# Shaping a helical minibinder against YcgZ

A cysteine lies among leucines and a valine on a helical surface of YcgZ, forming a nonpolar patch with arginines at its edge. This putative two-component system connector protein from Enterobacteriaceae is the target of an 86-residue minibinder.

Target sequence: MCEKDVKATQGNDVNTGVCVAMQNIPSREETLGDIVIALLRAGQIISRRTICLKLVARIEAETHPVMQAHLSELMRIILRNNPF

Starting binder: SEKERIHDEAMKRFKAVAERKVEEYKEAVKKGDKKRMEEVKDELEEAKDRELAILRANGVSISGLLIYYVDVNLYLSEILEEAENQ

Backbone model:
């Protein structure tokens, strides 16, 4: 846990970002699972495209660079043509 | 909408380039010319990047750029897979 934001003068950017990066980054499986559940609840088709569009929406809403990188890398993996 | 029109035009321009390159790719597959297959893939990546640069230069939002990136890569994946399965 970040020390606490009551004394956020020096750590208002870096400490907050470090705490998020170290403690709460979901696995790729957790992120995909959440997206698949969201698609199913919305009655939407599950496909590479619909999953990627959910990722785009999450990337646009995300403010933490480590989370943006996580979401972006997952999108790149899904879009990669499987060589095999 | 205007965003949809801009997206569709970028996809249309890319698809026109890709249709020509796919024929070159099919010929390379027939000959087993793996070096040429890779060269065509690189040329398609360059065409994809040119359209992305045009969109960026015209002020398309980050989400619009990402949606284009999703759709163009899915299209590329599909046409290259079809070309290899001749």
């Amino acid at each position: 846990m970040c020390e606490k934001d009551v004394k956020a003068t020096q750590g208002n950017d870096v400490n907050t970002g470090v705490c998020v990066a170290m403690q709460n980054i979901p696995s790729r499986e957790e992120t995909l699972g959440d997206i698949v559940i969201a698609l199913l609840r919305a009655g939407q088709i599950i496909s590479r495209r619909t999953i990627c569009l959910k990722l785009v929406a999450r990337i646009e809403a995300e403010t933490h660079p480590v989370m943006q990188a996580h979401l972006s890398e997952l999108m790149r993996i899904i879009l990669r043509n499987n060589p095999f | 909408s205007e965003k949809e029109r801009i997206h569709d035009e970028a996809m249309k321009r890319f698809k026109a380039v890709a249709e020509r390159k796919v024929e070159e790719y099919k010929e390379a597959v027939k000959k087993g010319d793996k070096k040429r297959m890779e060269e065509v893939k690189d040329e398609l990546e360059e065409a994809k990047d040119r359209e992305l640069a045009i969109l960026r230069a015209n002020g398309v939002s980050i989400s619009g750029l990402l949606i284009y990136y999703v759709d163009v890569n899915l299209y590329l994946s599909e046409i290259l897979e079809e070309a290899e399965n001749q």

None of these binders has been made or assayed, and all structures and outcomes are computed. Each mutant is built on the running best, initially the starting binder, and compared with it. Edits carry forward only when a mutant becomes the running best.

## Helix 3 and the nonpolar patch

What does I67P/D71N do? In binder helix 3, I67 rests against target L53, and D71 forms a salt bridge with target R49. The mutant ranks far worse, and the model cannot place it with confidence. Proline may distort the helix, while asparagine gives up the charge that complements the arginine; either could be responsible.

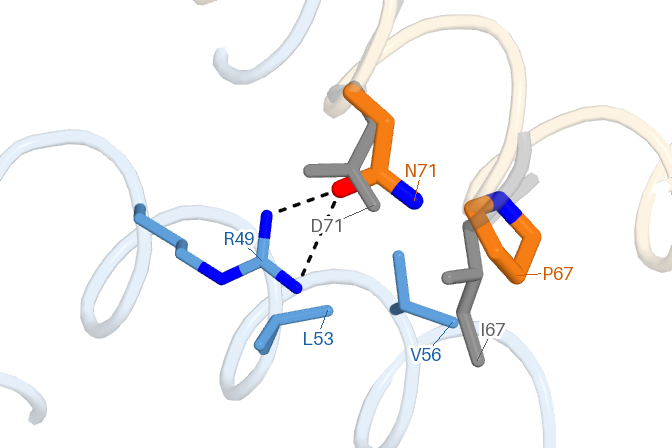
Binder edits I67P/D71N beside target R49, L53 and V56, with old side chains in gray, new ones in orange and target residues in blue. Here and below, any dashes link polar atoms that lie close in one sampled model; only those that persist from model to model count as bonds in the text.

How does Y68F/S77D fare? Binder Y68 has no steady target partner, while S77 hydrogen-bonds to target R48 and N81. Predicted affinity is about the same. The new D77 forms salt bridges with target R48 and R80, but binder L66 and Y69 lose their packing on target I59 and M75, respectively. Polar gains may offset nonpolar losses.

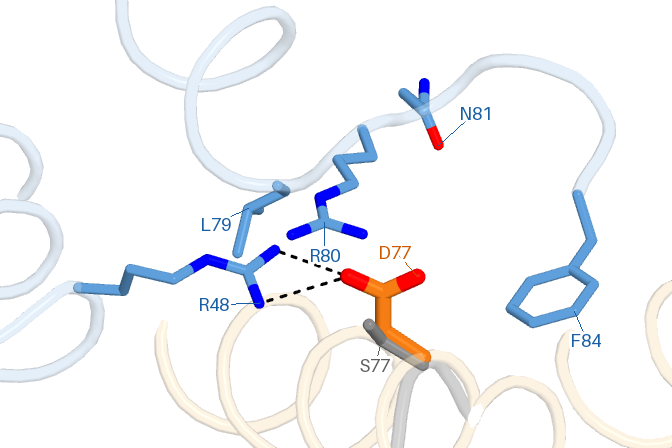
Binder edit S77D with target R48, L79, R80, N81 and F84.

What happens with V70W? Binder V70 sits against target C52 and L79, in the middle of the patch. Computed binding goes down sharply, and no reliable pose emerges. A space that suits valine probably has no room for tryptophan's rings.

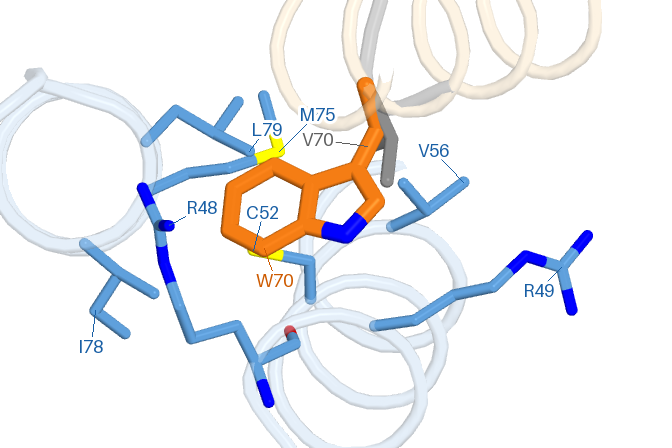
Binder edit V70W laid onto the earlier pose, among target residues including C52, M75 and L79.

## Around the edge of the patch

Does D49N/I62V make a difference? Neither binder D49, in helix 2, nor I62, in helix 3, keeps steady contact with the target. This mutant ranks better and becomes the running best. The new residues also lack steady partners, so contacts do not explain the gain, and neither edit can be credited alone.

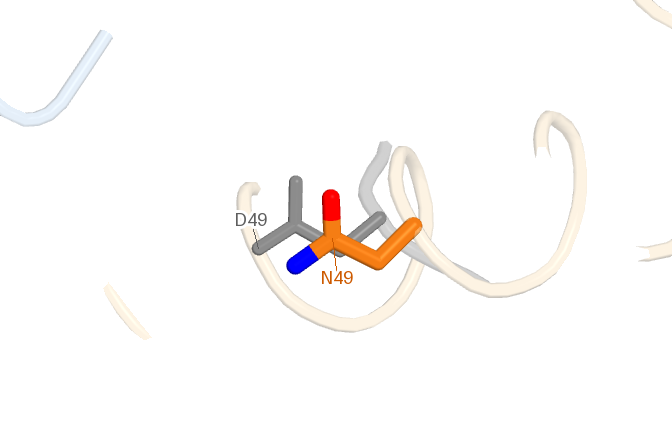
Binder edit D49N, with no target residue near enough to draw.

What comes of D8N/I67T? Binder D8, in helix 1, has no regular target contact, and I67 leans on target L53. The pair is predicted to be tolerated, with no clear gain. T67 only grazes target L53 and V56, while binder S63 gains a hydrogen bond to target E60. Close packing at position 67 may be dispensable.

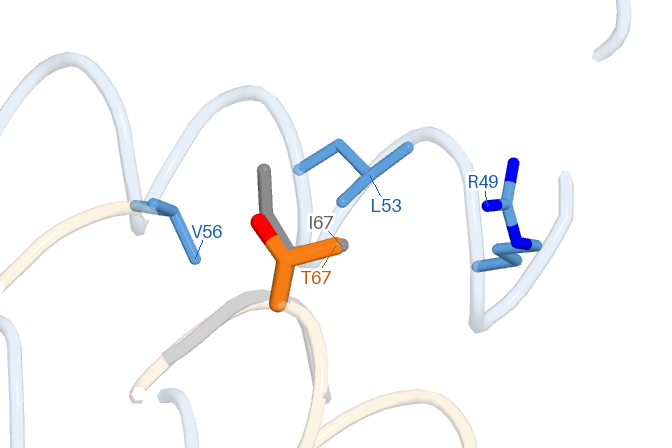
Binder edit I67T near target R49, L53 and V56.

And I67T alone, replacing the same binder isoleucine against target L53? The ranking hardly moves. Threonine again brushes target L53 and V56. It is branched like isoleucine, though smaller and more polar, and perhaps preserves enough of the shape.

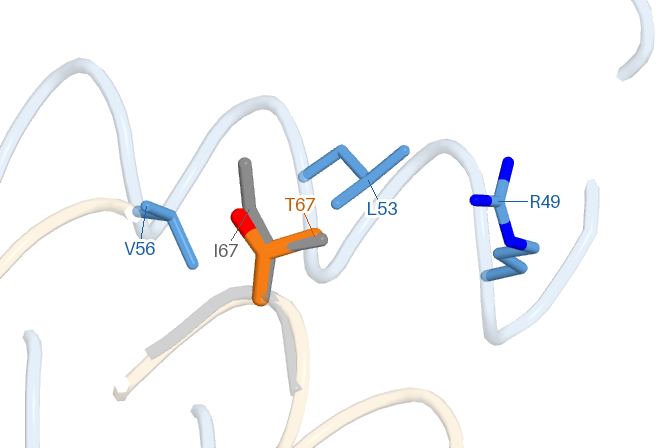
Target R49, L53 and V56 around binder edit I67T.

How about K48R/I67T? Binder K48, in helix 2, has no steady partner, and I67 contacts target L53. Predicted affinity is lower. The new arginine finds no partner either, and T67 skims target L53 and V56. Binder S63 bonds to target E60 and binder Y69 leaves target M75, but each change also occurs in a tolerated mutant. Since I67T alone is neutral, K48R is the likely cause, at least in this pairing, though the contacts do not show why.

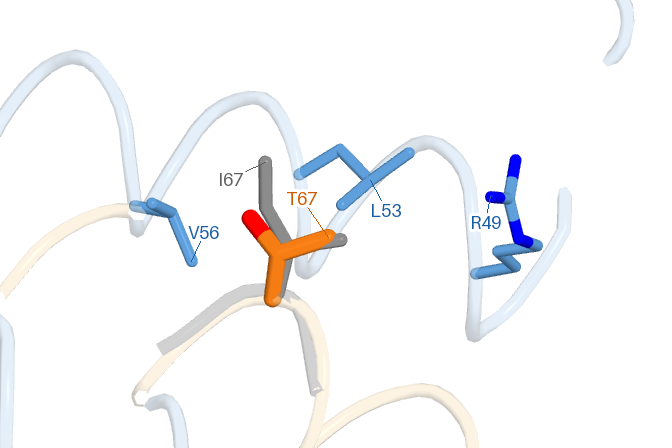
The I67T edit of this binder pair, with target R49, L53 and V56.

## Helix 1 and the arginine rim

What follows from F14L? Binder F14 belongs to helix 1 and makes no lasting contact with the target. Computed binding goes up greatly, and this mutant becomes the running best, retaining D49N/I62V. L14 has no steady target contact either, but the pose shifts. In binder helix 2, E38 and D42 now form salt bridges with target R80, and K41 packs against it. The smaller side chain may let the helices settle differently, presenting helix 2 to the target.

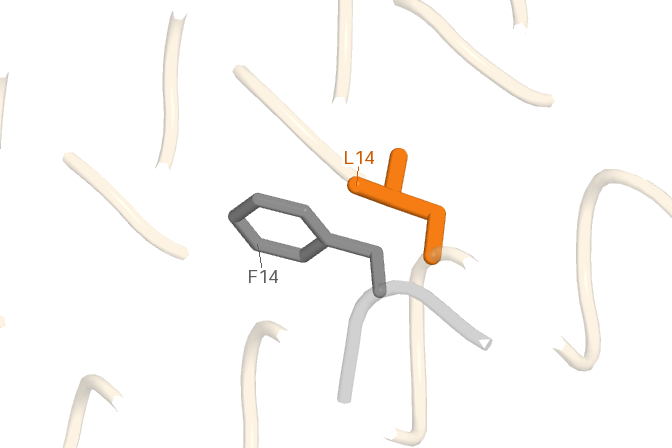
Binder edit F14L, with the old binder laid onto the new pose and no target residue close enough to draw.

Where does S77E lead? Binder S77 shares a hydrogen bond with target R48. By the model, the mutant is about as likely to bind as the running best. Glutamate makes only glancing contact with that arginine, suggesting that an opposite charge adds little without suitable geometry.

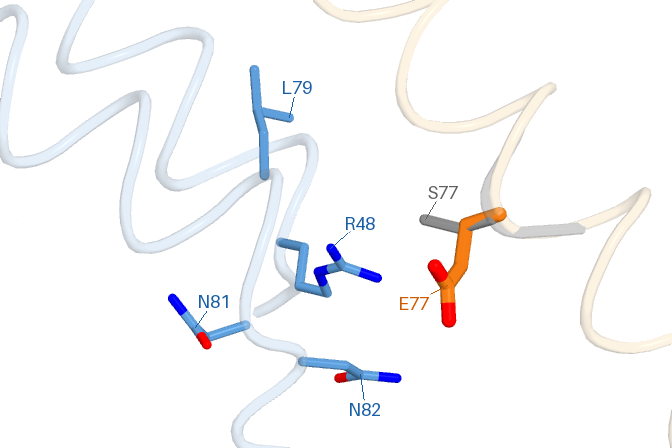
Binder edit S77E with target R48, L79, N81 and N82.

What is the effect of D42R? Binder D42 is salt-bridged to target R80. The charge reversal is predicted to be tolerated, leaving the ranking much as it was. R42 has no steady partner, and binder E38, K41 and E45 also let go of target R80. New hydrogen bonds, from binder Y25 to target N81 and from binder K41 to the backbone of target L79, may compensate.

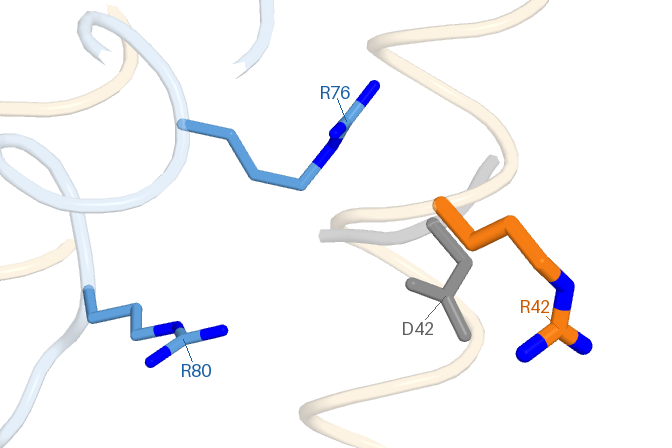
Binder edit D42R beside target R76 and R80.

## The loop and the start of helix 3

How does S63K perform? Binder S63 hydrogen-bonds to target E60 through both backbone and side chain. Predicted affinity is much lower. Lysine merely rests against that glutamate, the pose shifts, and binder E38, K41 and D42 lose target R80. Despite its complementary charge, lysine probably cannot reproduce serine's short-range bonding.

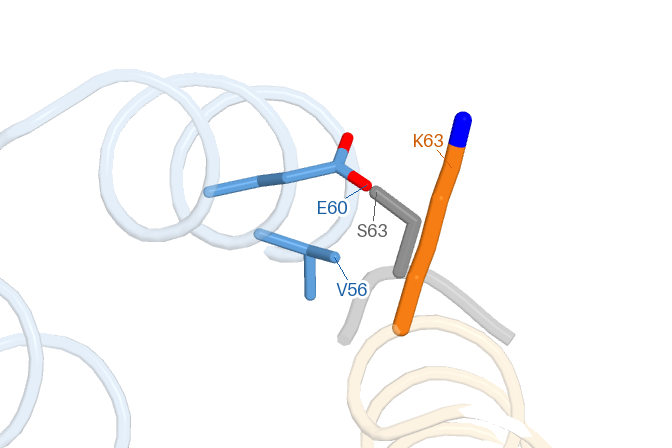
Binder edit S63K with target V56 and E60.

What does V62F/N73L bring? In the running best, binder V62 touches target E60 and bonds to it through the backbone, while N73, farther along helix 3, lies against target L79. The pair is predicted to be very damaging, and the binder's placement becomes uncertain. Phenylalanine may crowd target E60, or leucine may fit poorly beside target L79; the effects cannot be separated.

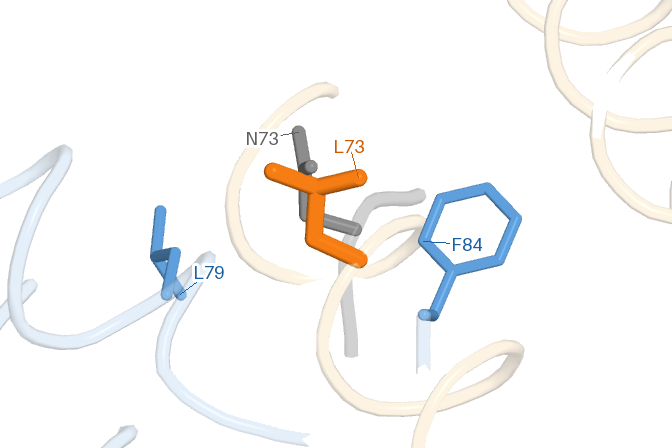
Binder edit N73L near target L79 and F84.

Does S61Q change anything? Binder S61, in the loop before helix 3, also hydrogen-bonds to target E60. The mutant ranks far worse. Glutamine holds no steady target contact, and packing is lost between binder K41 and target R80 and between binder R56 and target Q68. The longer side chain likely puts its polar group in an unsuitable place.

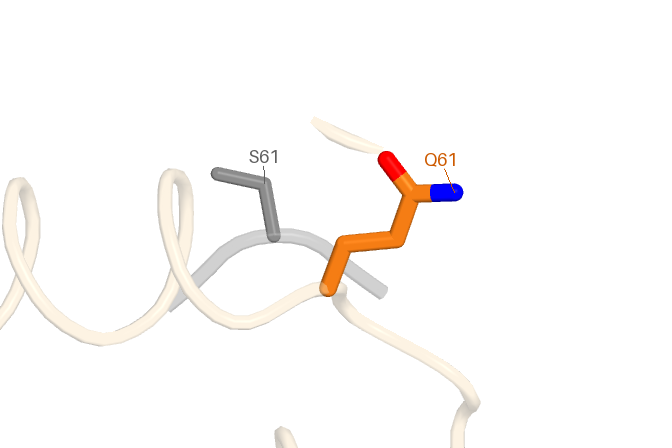
Binder edit S61Q, with the old binder laid onto the new pose and no target residue within drawing range.

## Helix 2 and the neighboring face of helix 3

How does E38Y compare? Binder E38 pairs with target R80 in a salt bridge. Computed binding stays about level. Tyrosine finds no regular partner, and binder K41, D42 and E45 lose target R80, while K41 bonds to the backbone of target L79. As with D42R, these salt bridges appear replaceable.

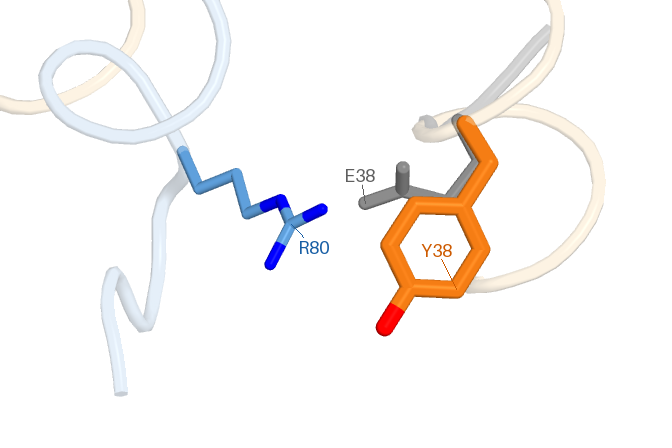
Binder edit E38Y beside target R80.

What results from Y69L? Binder Y69, in helix 3, lies against target L79. By the model, this mutant is far less likely to bind. Leucine keeps no steady contact, the pose shifts, and target R80 exchanges binder E38, K41 and D42 for E81. Nonpolar character alone seems insufficient here, and the reach of the tyrosine ring probably matters.

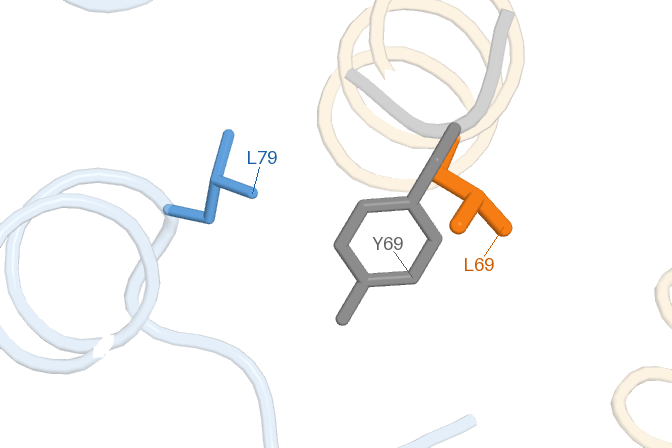
Binder edit Y69L with target L79.

And what of E45I? Binder E45 packs along target R76 and forms salt bridges with both R76 and R80. Computed binding goes down steeply. In a shifted pose, I45 meets target P83 and F84 at the chain's end, binder K41, L44 and K48 also engage F84, and contacts from helix 2 to target R80 are lost. Since other mutants tolerate losing those contacts, the missing link to R76 or the displaced pose is the likelier cause.

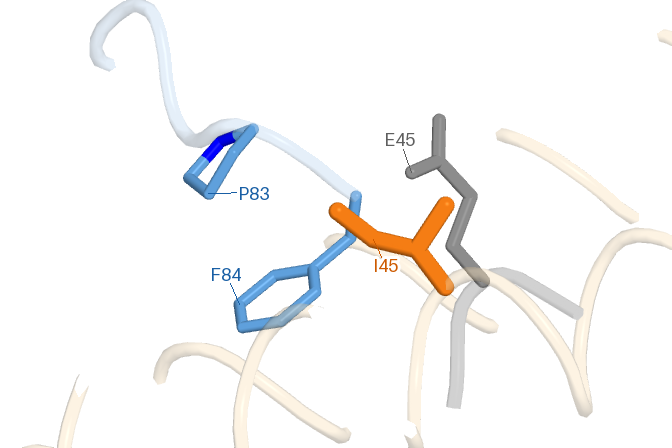
Binder edit E45I near target P83 and F84, with the old binder laid onto the new pose.

How does R56Y turn out? Binder R56, in helix 2, hydrogen-bonds to the backbone of target I59 and touches target Q68. The edit is predicted to be severely damaging, and the model settles on no trustworthy arrangement. A rigid ring probably cannot match arginine's flexible reach to that backbone.

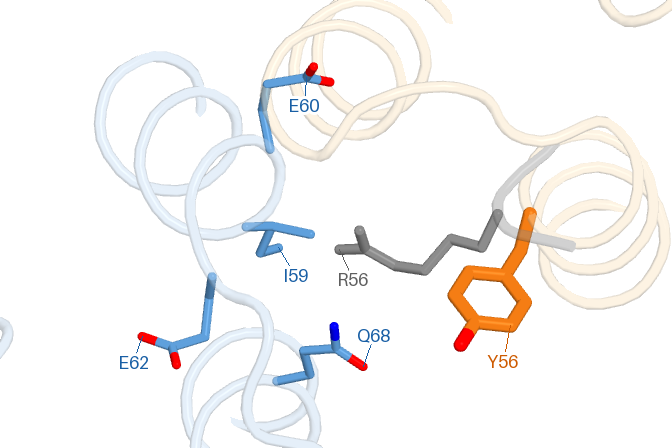
Binder edit R56Y laid onto the earlier pose, with target I59, E60, E62 and Q68.

## The edge at target L53 and V56

What does A16E/I67T do? Binder A16, in helix 1, has no steady target contact, while I67 now rests on both target L53 and V56. Predicted affinity is essentially unchanged. E16 gains no partner, T67 retains only target L53, and binder S63 loses a hydrogen bond to target E60. Threonine again seems to supply enough packing at this edge.

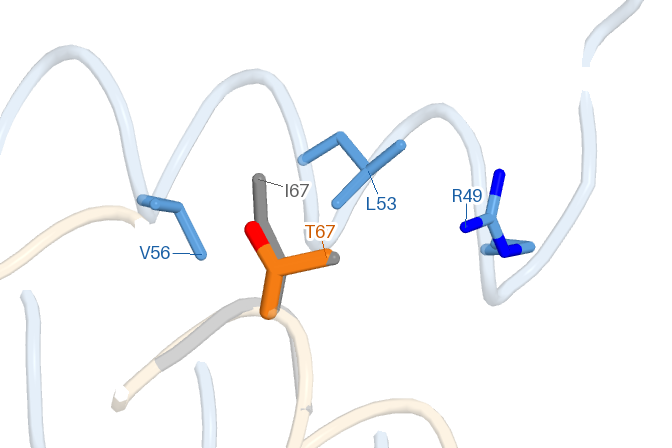
Binder edit I67T alongside target R49, L53 and V56.

## The whole interface

The overall best design carries F14L/D49N/I62V and ranks far better than the start. None of these positions has a steady target contact when edited, so the gains probably arise indirectly.

Final binder: SEKERIHDEAMKRLKAVAERKVEEYKEAVKKGDKKRMEEVKDELEEAKNRELAILRANGVSVSGLLIYYVDVNLYLSEILEEAENQ

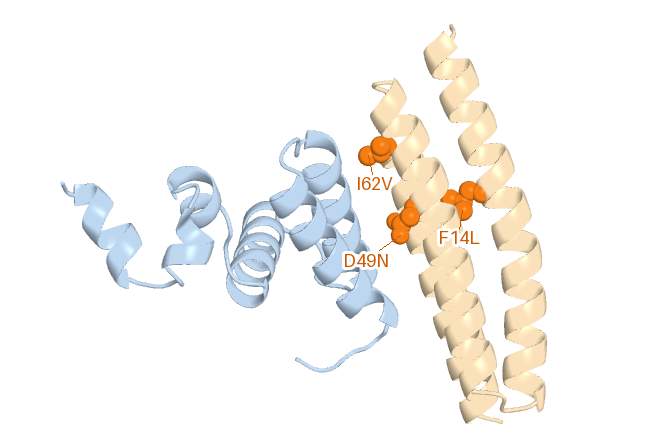
The final complex, with the target in pale blue, the binder in pale orange and the side chains of F14L/D49N/I62V as orange spheres.

The predictions favor a helix that covers the target's nonpolar patch, from C52, L53, V56 and I59 across to M75 and L79. Binder L66, I67, Y69, V70, N73 and L74 provide that cover, with D71 and S77 meeting target R49 and R48. Position 70 favors compact valine over tryptophan, and 69 favors tyrosine over leucine. Position 67 accepts threonine, and away from the contact surface, leucine is preferred to phenylalanine at 14.

Around the patch, the model favors small hydrogen-bonding serines at binder 61 and 63 for target E60, arginine at binder 56 for the backbone of target I59, and glutamate at binder 45 for target R76. Binder positions 38, 42 and 77 are more forgiving. The predictions argue against long side chains at 61 and 63, bulk at 70, tyrosine at 56 and a nonpolar residue at 45, as well as the pairs I67P/D71N, V62F/N73L and K48R/I67T.